# Editing an antibody against barrier-to-autointegration factor

The target is barrier-to-autointegration factor from the sea snail Littorina saxatilis, a member of a family of small DNA-binding proteins. The site is a largely helical surface with adjoining loops, carrying a mix of charged, polar and hydrophobic side chains.

Target sequence: MSQSTSQSTTQKHTAFVGAPMTNQPVTAIPGIGKVLGNRLNENGYPDAPAVYGQYLKDGKDPVTFKADMKADCGANSKQQSDCHGAMKEWGDQHFH

The binder is an antibody Fv, made of a heavy-chain and a light-chain variable domain.

Starting design: VH: EVQLVESGGGLVKPGGSLKLSCAASGFTVGKYYMSWVRQSPEKRLEWVATISRSGDGAYYPDSVKGRFTISRDNAKNTLYLQMSSLRSDDTAIYYCTREGLYPFSMDYWGQGTILTVSS VL: DIVVTQSPKFMSTSAGDRVSITCKARQDIFYFLNWYQQKPGQSPKLLIYRATNRYTGVPDRFTGSGSGTDFTLTISSVQSEDVADYFCQQGLIRPYTFGAGTKLELK

The two are predicted to dock like this:
């Protein structure tokens, strides 16, 4: 394995929730890679704050949010869970 | 071409009921969050209902919760607002709106349908 | 509920003037602030979304600015067709709330 900057899902999650969300691309979100990210961009999500806004719009309800991610980028159940977990933990750490 | 056309408004006595319709064309209504927004005679805008794309989520402000029900018929590409226990302060122009570009803006509005609640 | 307070309520100006309308949210709404224009006898139309982005077909004399709690709509050179009511709206958390509106008139 290269010593390059490749991130695992756990490392991606930690990096995402530990940083400000402003100006972060959708692909910074756990579960969202290049393909899903392009689909999100095409469906009106230019950046990570747009996805977080959708999470809030869904009332922080995991079922509704996961359905919206499936609809808007085709996320599978694992990708939906990773994305939802990141939204929830980011909000928990940064909003009191 | 996106169009939203409301209908079903009219004069209703307090305590009455009325169902508004919104015929959508140029897009598939089930792919968008759809909303109703009303404008009072004083020109104040108030959001009154939203339905999620799946239909499982329906959301209302406290002012209408329990009295208004948003629904849709995807086969007819039509949005509805069932209103009951109407009060004089429900008098308004009711607009059907679409949330587009980005899930937090109402990018298309219909022409509106007028509800008057009066004795 | 996130209250948004819009000012001024009324504005009378001359064609060609630069005017600004402010909208203040009681709490941080990031960039989730929209502006709508409602010309006499018409329904509202989306003018600016996400605080700064002009909707399709909106002239570049309309500029949205701000983030967080303080937002401004600026018209750099008012035209006669800009006579309208203008509304801000926060779109972060339901209930979505609108400002009370600003009526723009020409002298």
């Amino acid at each position: 394995m290269s010593q390059s900057t490749s991130q695992s899902t756990t490392q991606k999650h930690t990096a995402f929730v530990g940083a400000p969300m402003t100006n972060q691309p959708v692909t910074a979100i756990p579960g969202i890679g290049k393909v899903l990210g392009n689909r999100l961009n095409e469906n009106g999500y230019p950046d990570a704050p747009a996805v977080y806004g959708q999470y809030l719009k869904d009332g922080k309800d995991p079922v509704t949010f996961k359905a919206d991610m499936k609809a808007d980028c085709g996320a599978n159940s694992k990708q939906q869970s990773d994305c939802h977990g990141a939204m929830k933990e980011w909000g928990d750490q940064h909003f009191h | 071409e996106v169009q939203l056309v409301e209908s079903g408004g009219g004069l209703v006595k307090p305590g009455g009921s009325l169902k508004l319709s919104c015929a959508a064309s140029g897009f598939t209504v089930g792919k968008y969050y759809m909303s109703w927004v009303r404008q009072s005679p004083e020109k104040r805008l108030e959001w009154v209902a939203t339905i999620s794309r799946s239909g499982d989520g329906a959301y209302y402000p406290d002012s209408v919760k329990g009295r208004f029900t948003i629904s849709r018929d995807n086969a007819k590409n039509t949005l509805y607002l069932q209103m009951s226990s109407l009060r004089s302060d429900d008098t308004a122009i009711y607009y059907c709106t679409r949330e587009g570009l980005y899930p937090f803006s109402m990018d298309y509005w219909g022409q509106g349908t007028i509800l008057t609640v009066s004795s | 509920d996130i209250v948004v307070t819009q000012s001024p309520k009324f504005m009378s100006t001359s064609a060609g003037d630069r005017v600004s309308i402010t909208c203040k949210a009681r709490q941080d709404i990031f960039y989730f602030l929209n502006w709508y224009q409602q010309k006499p006898g018409q329904s509202p139309k989306l003018l600016i979304y996400r605080a700064t982005n002009r909707y399709t077909g909106v002239p570049d004399r309309f500029t949205g600015s701000g983030s967080g709690t303080d937002f401004t709509l600026t018209i750099s050179s008012v035209q006669s067709e800009d006579v309208a009511d203008y509304f801000c709206q926060q779109g972060l958390i339901r209930p979505y709330t609108f400002g009370a509106g600003t009526k723009l008139e020409l002298k």

Every structure and binding outcome here is computed by a predictive model, and none is measured. Residues are numbered sequentially along each chain, not by an antibody numbering scheme. Each round edits the best design so far, called the template, and is compared with it.

## 1. Heavy-chain Y33→R

For the heavy-chain Y33→R variant, the predicted strength of binding shrinks sharply. In the template, this CDR-H1 tyrosine rests against the target's K57 and D68 and forms hydrogen bonds with D58 and D68.

Arginine might seem a good partner for those aspartates, but it removes the ring and brings a positive charge near the target's K57. Either could be costly, though the model cannot place the variant reliably enough to tell. The template keeps its tyrosine.

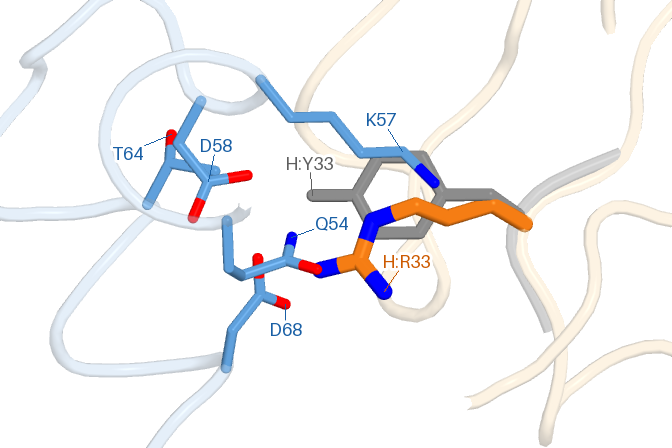
Heavy-chain Y33→R, with the variant laid onto the earlier pose, shows the old side chain in gray, the new one in orange and target residues including K57, D58 and D68 in blue. Throughout, dashed lines are the polar contacts of just the one model drawn; some don't hold up in repeat predictions, and the text doesn't count them.

## 2. Heavy-chain Y33→L and F104→S

The binder bearing heavy-chain Y33→L and F104→S is predicted to underperform the template. Leucine cannot make the tyrosine's hydrogen bonds. In CDR-H3, F104 lies across the target's G53, Q54 and K57, a surface that serine is probably too small to cover.

The variant's position on the target is again uncertain, and because the edits come together, the loss cannot be assigned to either. Both are dropped.

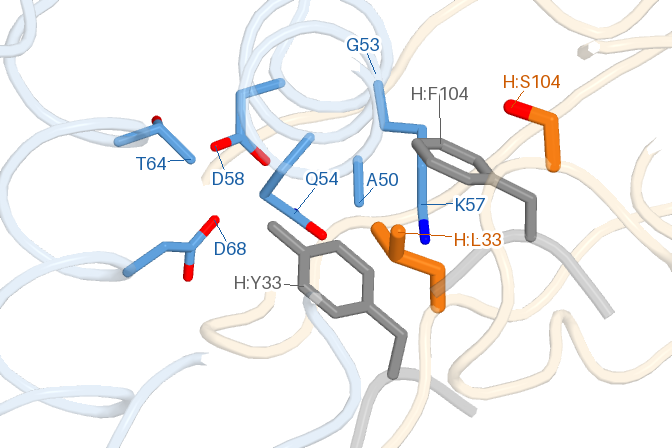
Heavy-chain Y33→L and F104→S are shown with target residues including G53, Q54, K57, D58 and D68.

## 3. Light-chain F30→M

Bearing the light-chain F30→M substitution, the binder is expected to bind the target more strongly. The CDR-L1 phenylalanine contacts the target's F95, while methionine reaches both F95 and Y52. Elsewhere, heavy-chain R53 stops nestling against the target's D68.

Methionine is hydrophobic but flexible, so it may settle between these aromatic residues more easily than a rigid ring does. This variant becomes the template.

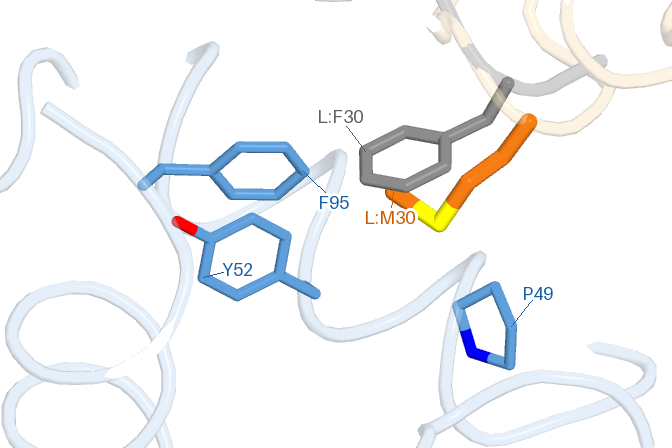
Light-chain F30→M is shown with the target's P49, Y52 and F95.

## 4. Heavy-chain L101→V

After heavy-chain L101→V, the predicted affinity for the target is about the same. Leucine and valine at this CDR-H3 position both only graze the target's G44. Shortening a hydrophobic side chain that contributes so little contact apparently costs little. The template retains leucine.

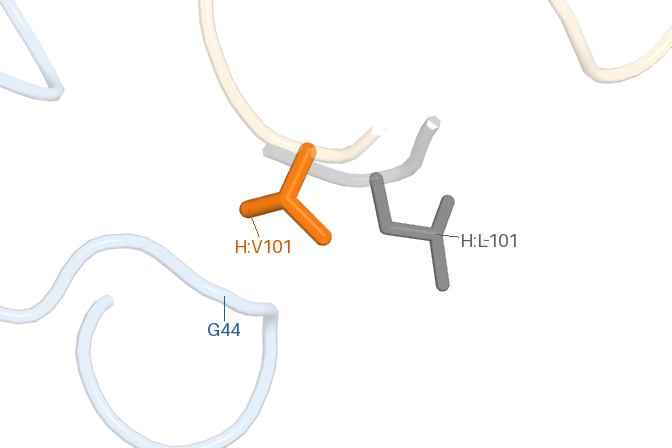
Heavy-chain L101→V is shown near the target's G44, with the old binder laid onto the new pose.

## 5. Light-chain Y31→W

The model's output for light-chain Y31→W is impaired binding to the target. This CDR-L1 tyrosine sits against the target's D47 and P49, and hydrogen-bonds to D47 and the backbone of A50. Tryptophan keeps the P49 contact and reaches M21, but loses those hydrogen bonds.

Other contacts shift as well. Heavy-chain G100 gains a backbone hydrogen bond to the target's K57, heavy-chain L101 meets G44, and light-chain M30 meets W90, while light-chain L92 leaves L56. The added contacts seem not to repay the loss of a well-placed hydroxyl, and the edit is discarded.

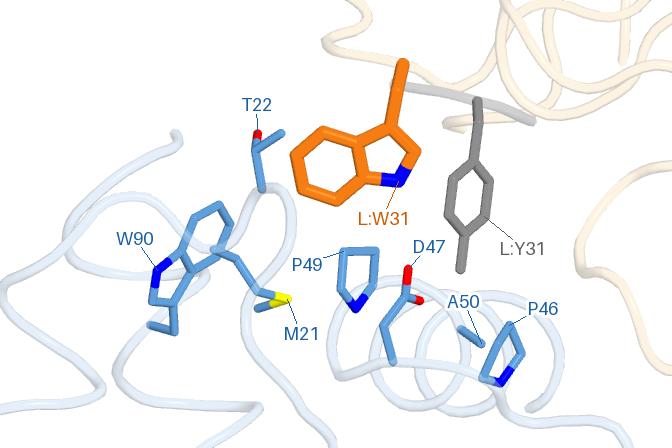
Light-chain Y31→W is shown with target residues including M21, D47, P49 and A50.

## 6. Light-chain D28→M

For the light-chain D28→M variant, the computed strength of binding persists at about the template's level. Both the aspartate and the methionine merely brush the target's F95. This CDR-L1 position is probably too peripheral for a hydrophobic side chain to bury much surface. The template is unchanged.

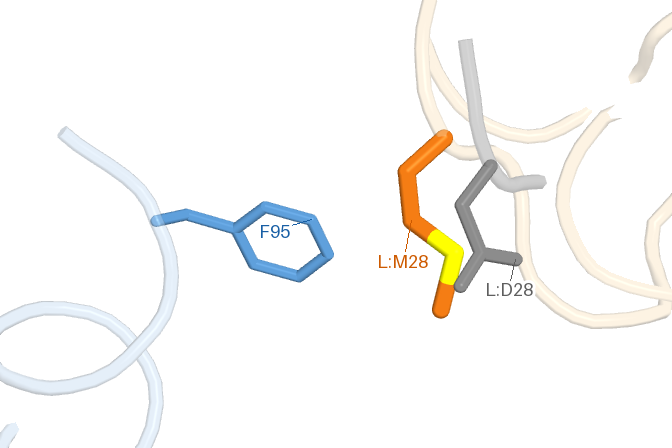
Light-chain D28→M is shown beside the target's F95.

## 7. Heavy-chain Y59→E

The binder bearing heavy-chain Y59→E underperforms the template in the prediction. In CDR-H2, the tyrosine hydrogen-bonds to the backbone of the target's D58 and leans on G59. Glutamate makes no lasting contact with the target.

A backbone carbonyl needs a hydrogen-bond donor, a role that tyrosine can fill and charged glutamate cannot. The negative charge may also be unwelcome near the target's D58. The tyrosine stays.

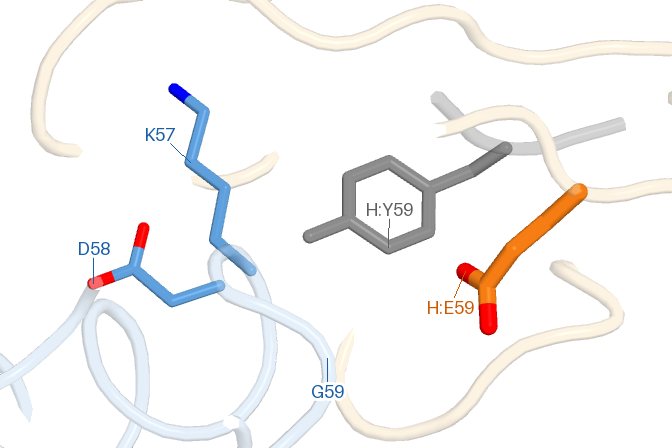
Heavy-chain Y59→E is shown with the target's K57, D58 and G59.

## 8. Light-chain R94→K

Bearing the light-chain R94→K substitution, the binder is predicted to hold the target more tightly. The CDR-L3 arginine lies against the target's K57 and hydrogen-bonds to its backbone. Lysine preserves these interactions and adds a hydrogen bond to the backbone of L56. Meanwhile, light-chain M30 trades its contact with the target's F95 for one with P49.

The target's L56 and K57 lie at the end of a helix, where backbone carbonyls are typically free to accept hydrogen bonds. Lysine's compact amino group may fit among them better than arginine's broad, flat tip. The edit joins the template.

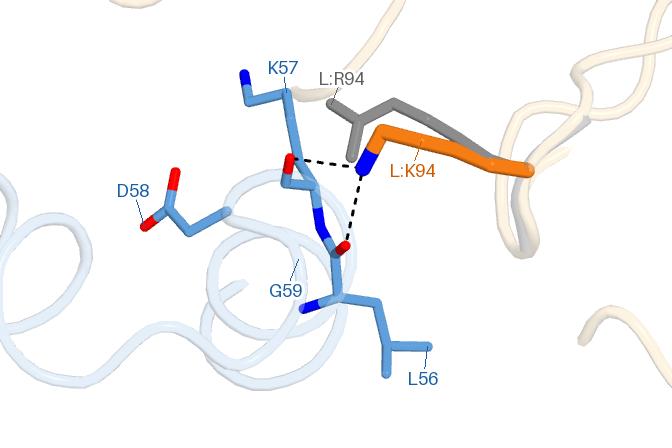
Light-chain R94→K is shown with the target's L56, K57, D58 and G59.

## 9. Heavy-chain Y33→F

After heavy-chain Y33→F, the modelled affinity for the target is much lower. Phenylalanine still rests against the target's K57, but the hydrogen bonds to D58 and D68 disappear, along with the rest of the D68 contact. Light-chain M30 also loses touch with the target's P49.

Since the edit removes only a hydroxyl, it strongly suggests that the ring alone is not enough. The poor predictions with arginine and leucine are consistent with a need for both. The edit is not kept.

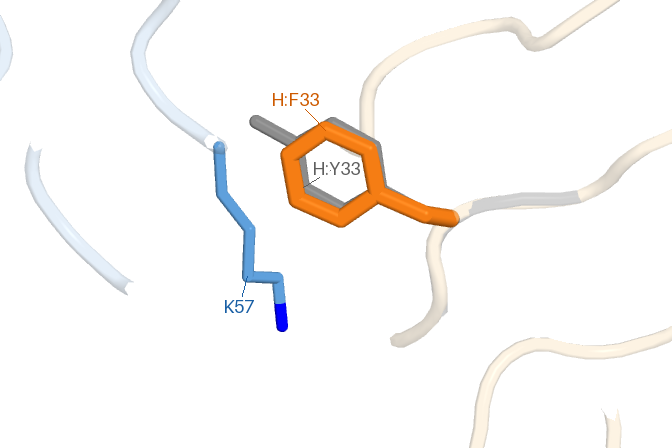
Heavy-chain Y33→F is shown beside the target's K57, with the old binder laid onto the new pose.

## 10. Heavy-chain E99→D

For heavy-chain E99→D, the model reports improved binding to the target. The CDR-H3 glutamate lies along the target's K57 and forms a salt bridge with it. The shorter aspartate keeps just the salt bridge. Further along the loop, heavy-chain Y102 gains contacts with the target's N43 and Y45 and a hydrogen bond to D72.

Holding the same charge on a shorter side chain may let the loop settle more favorably, so the benefit could arise away from the edited residue. Aspartate is carried forward.

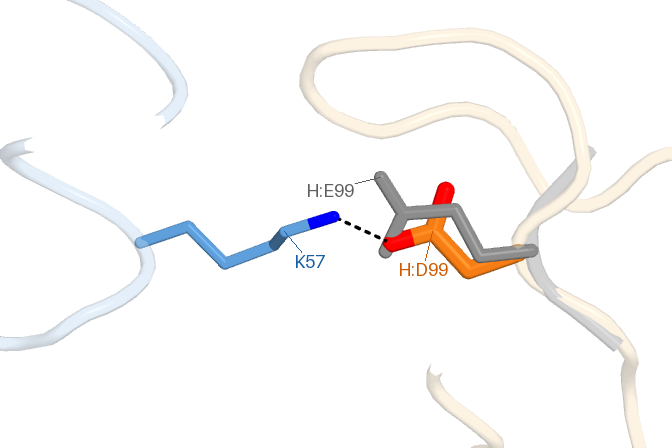
Heavy-chain E99→D is shown with the target's K57.

## 11. Heavy-chain Y33→D

For the heavy-chain Y33→D variant, the expected strength of binding falls steeply. Aspartate touches the target's K57 and forms a salt bridge with it, but gives up the hydrogen bonds to D58 and D68. Heavy-chain D99 gains contact with that same lysine, light-chain K94 stops lying against it, and heavy-chain Y102 loses its hydrogen bond to the target's D72.

A new salt bridge does not guarantee a gain. The target's K57 already has an acidic partner, and its D58 and D68 probably repel another carboxylate. Like every replacement tried here, aspartate lacks tyrosine's combination of ring and hydroxyl. The template is unchanged.

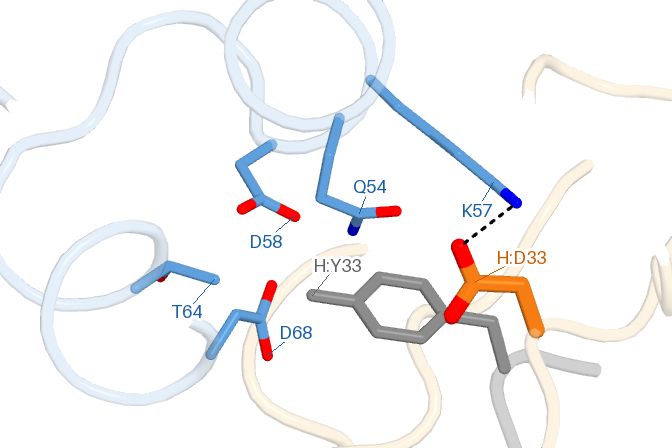
Heavy-chain Y33→D is shown with target residues including K57, D58 and D68.

## 12. Heavy-chain S105→A

The binder bearing heavy-chain S105→A is predicted to perform much like the template. Neither serine nor alanine at this CDR-H3 position keeps up any contact with the target, so this hydroxyl appears to matter little. The template keeps serine.

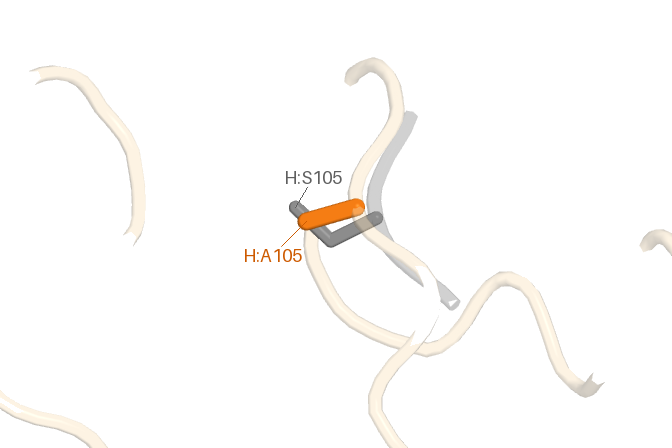
Heavy-chain S105→A is shown with no target residue close enough to be drawn.

## 13. Heavy-chain G30→S and P103→M

Bearing the heavy-chain G30→S and P103→M substitutions, the binder is computed to bind the target more strongly. Position 30, in CDR-H1, has no persistent target contact before or after. In CDR-H3, methionine retains proline's backbone hydrogen bond to the target's K57 but loses its contact with G53.

The gains appear at other heavy-chain residues: Y33 hydrogen-bonds to the target's Q54, the G100 backbone bonds to K57, and L101 settles against Y45. In exchange, heavy-chain Y33 no longer leans on the target's D68, and Y102 leaves the target's N43 and G44.

Removing proline may free CDR-H3 to adjust, and replacing glycine may steady CDR-H1. Neither edit is tested alone, so neither can take the credit. Both enter the template.

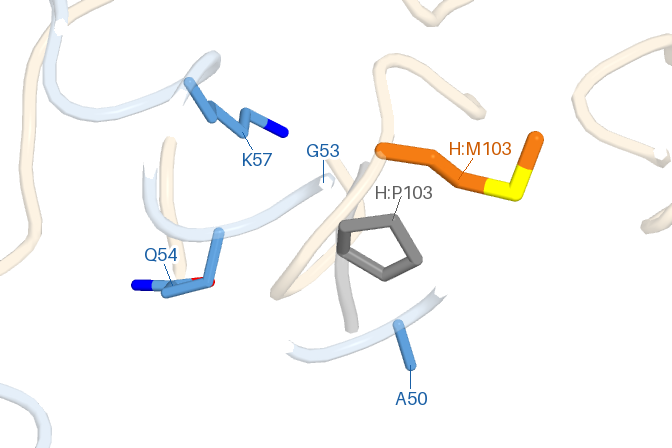
Heavy-chain P103→M is shown with the target's A50, G53, Q54 and K57.

## 14. Heavy-chain D99→Y

After heavy-chain D99→Y, the predicted affinity is far lower. Tyrosine touches the target's K57 but cannot form aspartate's salt bridge. The hydrogen bonds from heavy-chain Y33 to Q54 and from heavy-chain G100 to K57 also vanish. Heavy-chain Y102 shifts from the target's P46 toward N43 and G44, and heavy-chain F104 meets A50.

Taken with the glutamate comparison, this suggests that position 99 needs a negative charge, preferably on a short side chain. Aspartate stays.

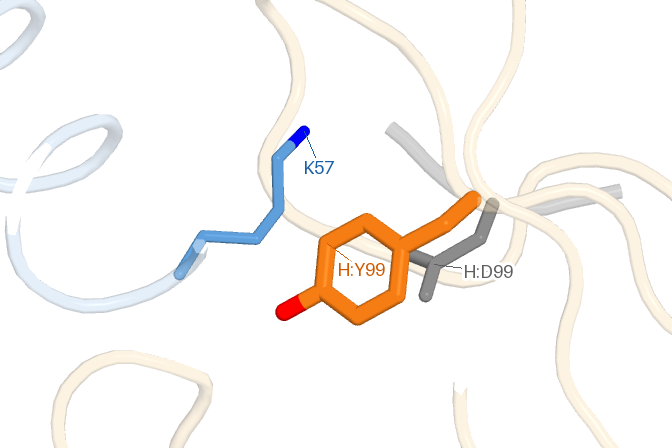
Heavy-chain D99→Y is shown with the target's K57.

## 15. Heavy-chain L101→P

The model's output for heavy-chain L101→P is weaker binding to the target. Leucine in this template rests against the target's Y45, whereas proline only skims Q54 and K57. Heavy-chain Y33 loses its hydrogen bond to Q54, G100 loses its bond to K57, and Y102 leaves P46. New contacts from heavy-chain D99, Y102 and F104 to the target's K57, G44 and A50, respectively, do not appear to compensate.

Valine was tolerated in an earlier template, before leucine engaged the target's Y45. Proline forfeits that contact and also restricts the backbone, which may distort the loop. The edit is dropped.

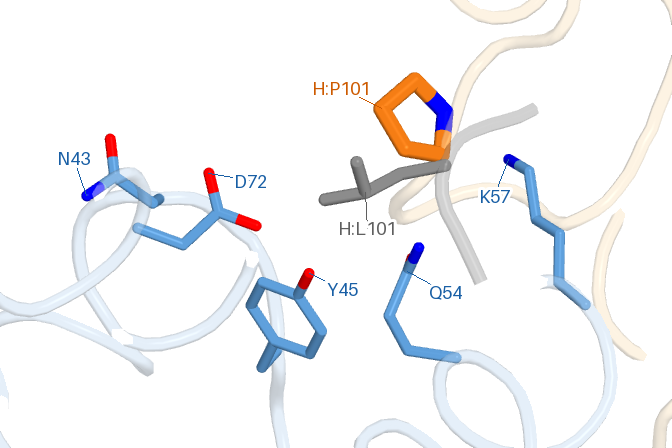
Heavy-chain L101→P is shown with target residues including Y45, Q54 and K57.

## The final design

The best design is the template from round 13, carrying heavy-chain G30→S, E99→D and P103→M with light-chain F30→M and R94→K. It is predicted to bind far better than the starting design, and the model is confident of its interface.

Final design: VH: EVQLVESGGGLVKPGGSLKLSCAASGFTVSKYYMSWVRQSPEKRLEWVATISRSGDGAYYPDSVKGRFTISRDNAKNTLYLQMSSLRSDDTAIYYCTRDGLYMFSMDYWGQGTILTVSS VL: DIVVTQSPKFMSTSAGDRVSITCKARQDIMYFLNWYQQKPGQSPKLLIYRATNRYTGVPDRFTGSGSGTDFTLTISSVQSEDVADYFCQQGLIKPYTFGAGTKLELK

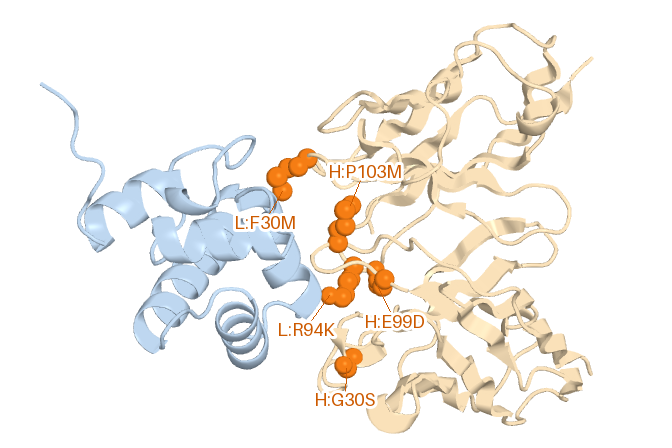
The whole final complex shows the target in pale blue and the binder in pale orange, with side chains that differ from the start as orange spheres.

## What this target wants from a binder

The predictions favor a binder organized around the target's K57. Its charge pairs best with a short acid, heavy-chain D99, supported by backbone hydrogen bonds from heavy-chain G100 and M103. The backbone of the target's L56 and K57 suits a compact, positively charged donor, light-chain K94.

They also favor tyrosines that combine surface contact with hydrogen bonding. Heavy-chain Y33 is the most sensitive, lying against the target's K57 while bonding to Q54, D58 and D68. Heavy-chain Y59 engages the backbone of the target's D58, and light-chain Y31 engages D47, P49 and the backbone of A50. At light-chain position 30, flexible methionine is preferred to phenylalanine and ends up against the target's P49.

Other contacts complete the modelled interface, though their individual value is less well established. Heavy-chain R53 forms salt bridges with the target's D68 and D72, and heavy-chain L101 and Y102 together cover Y45, P46, A50 and Q54. Light-chain F32, L92 and I93 offer hydrophobic surface to the target's P49, G53, L56 and F95.

The predictions argue against replacing heavy-chain Y33, even with phenylalanine, and against placing an acid at heavy-chain position 33 or 59, near the target's aspartates. They likewise disfavor tryptophan at light-chain 31, a bulky neutral residue at heavy-chain 99 and proline at heavy-chain 101. The edits tried at peripheral positions, light-chain 28 and heavy-chain 105, make little predicted difference.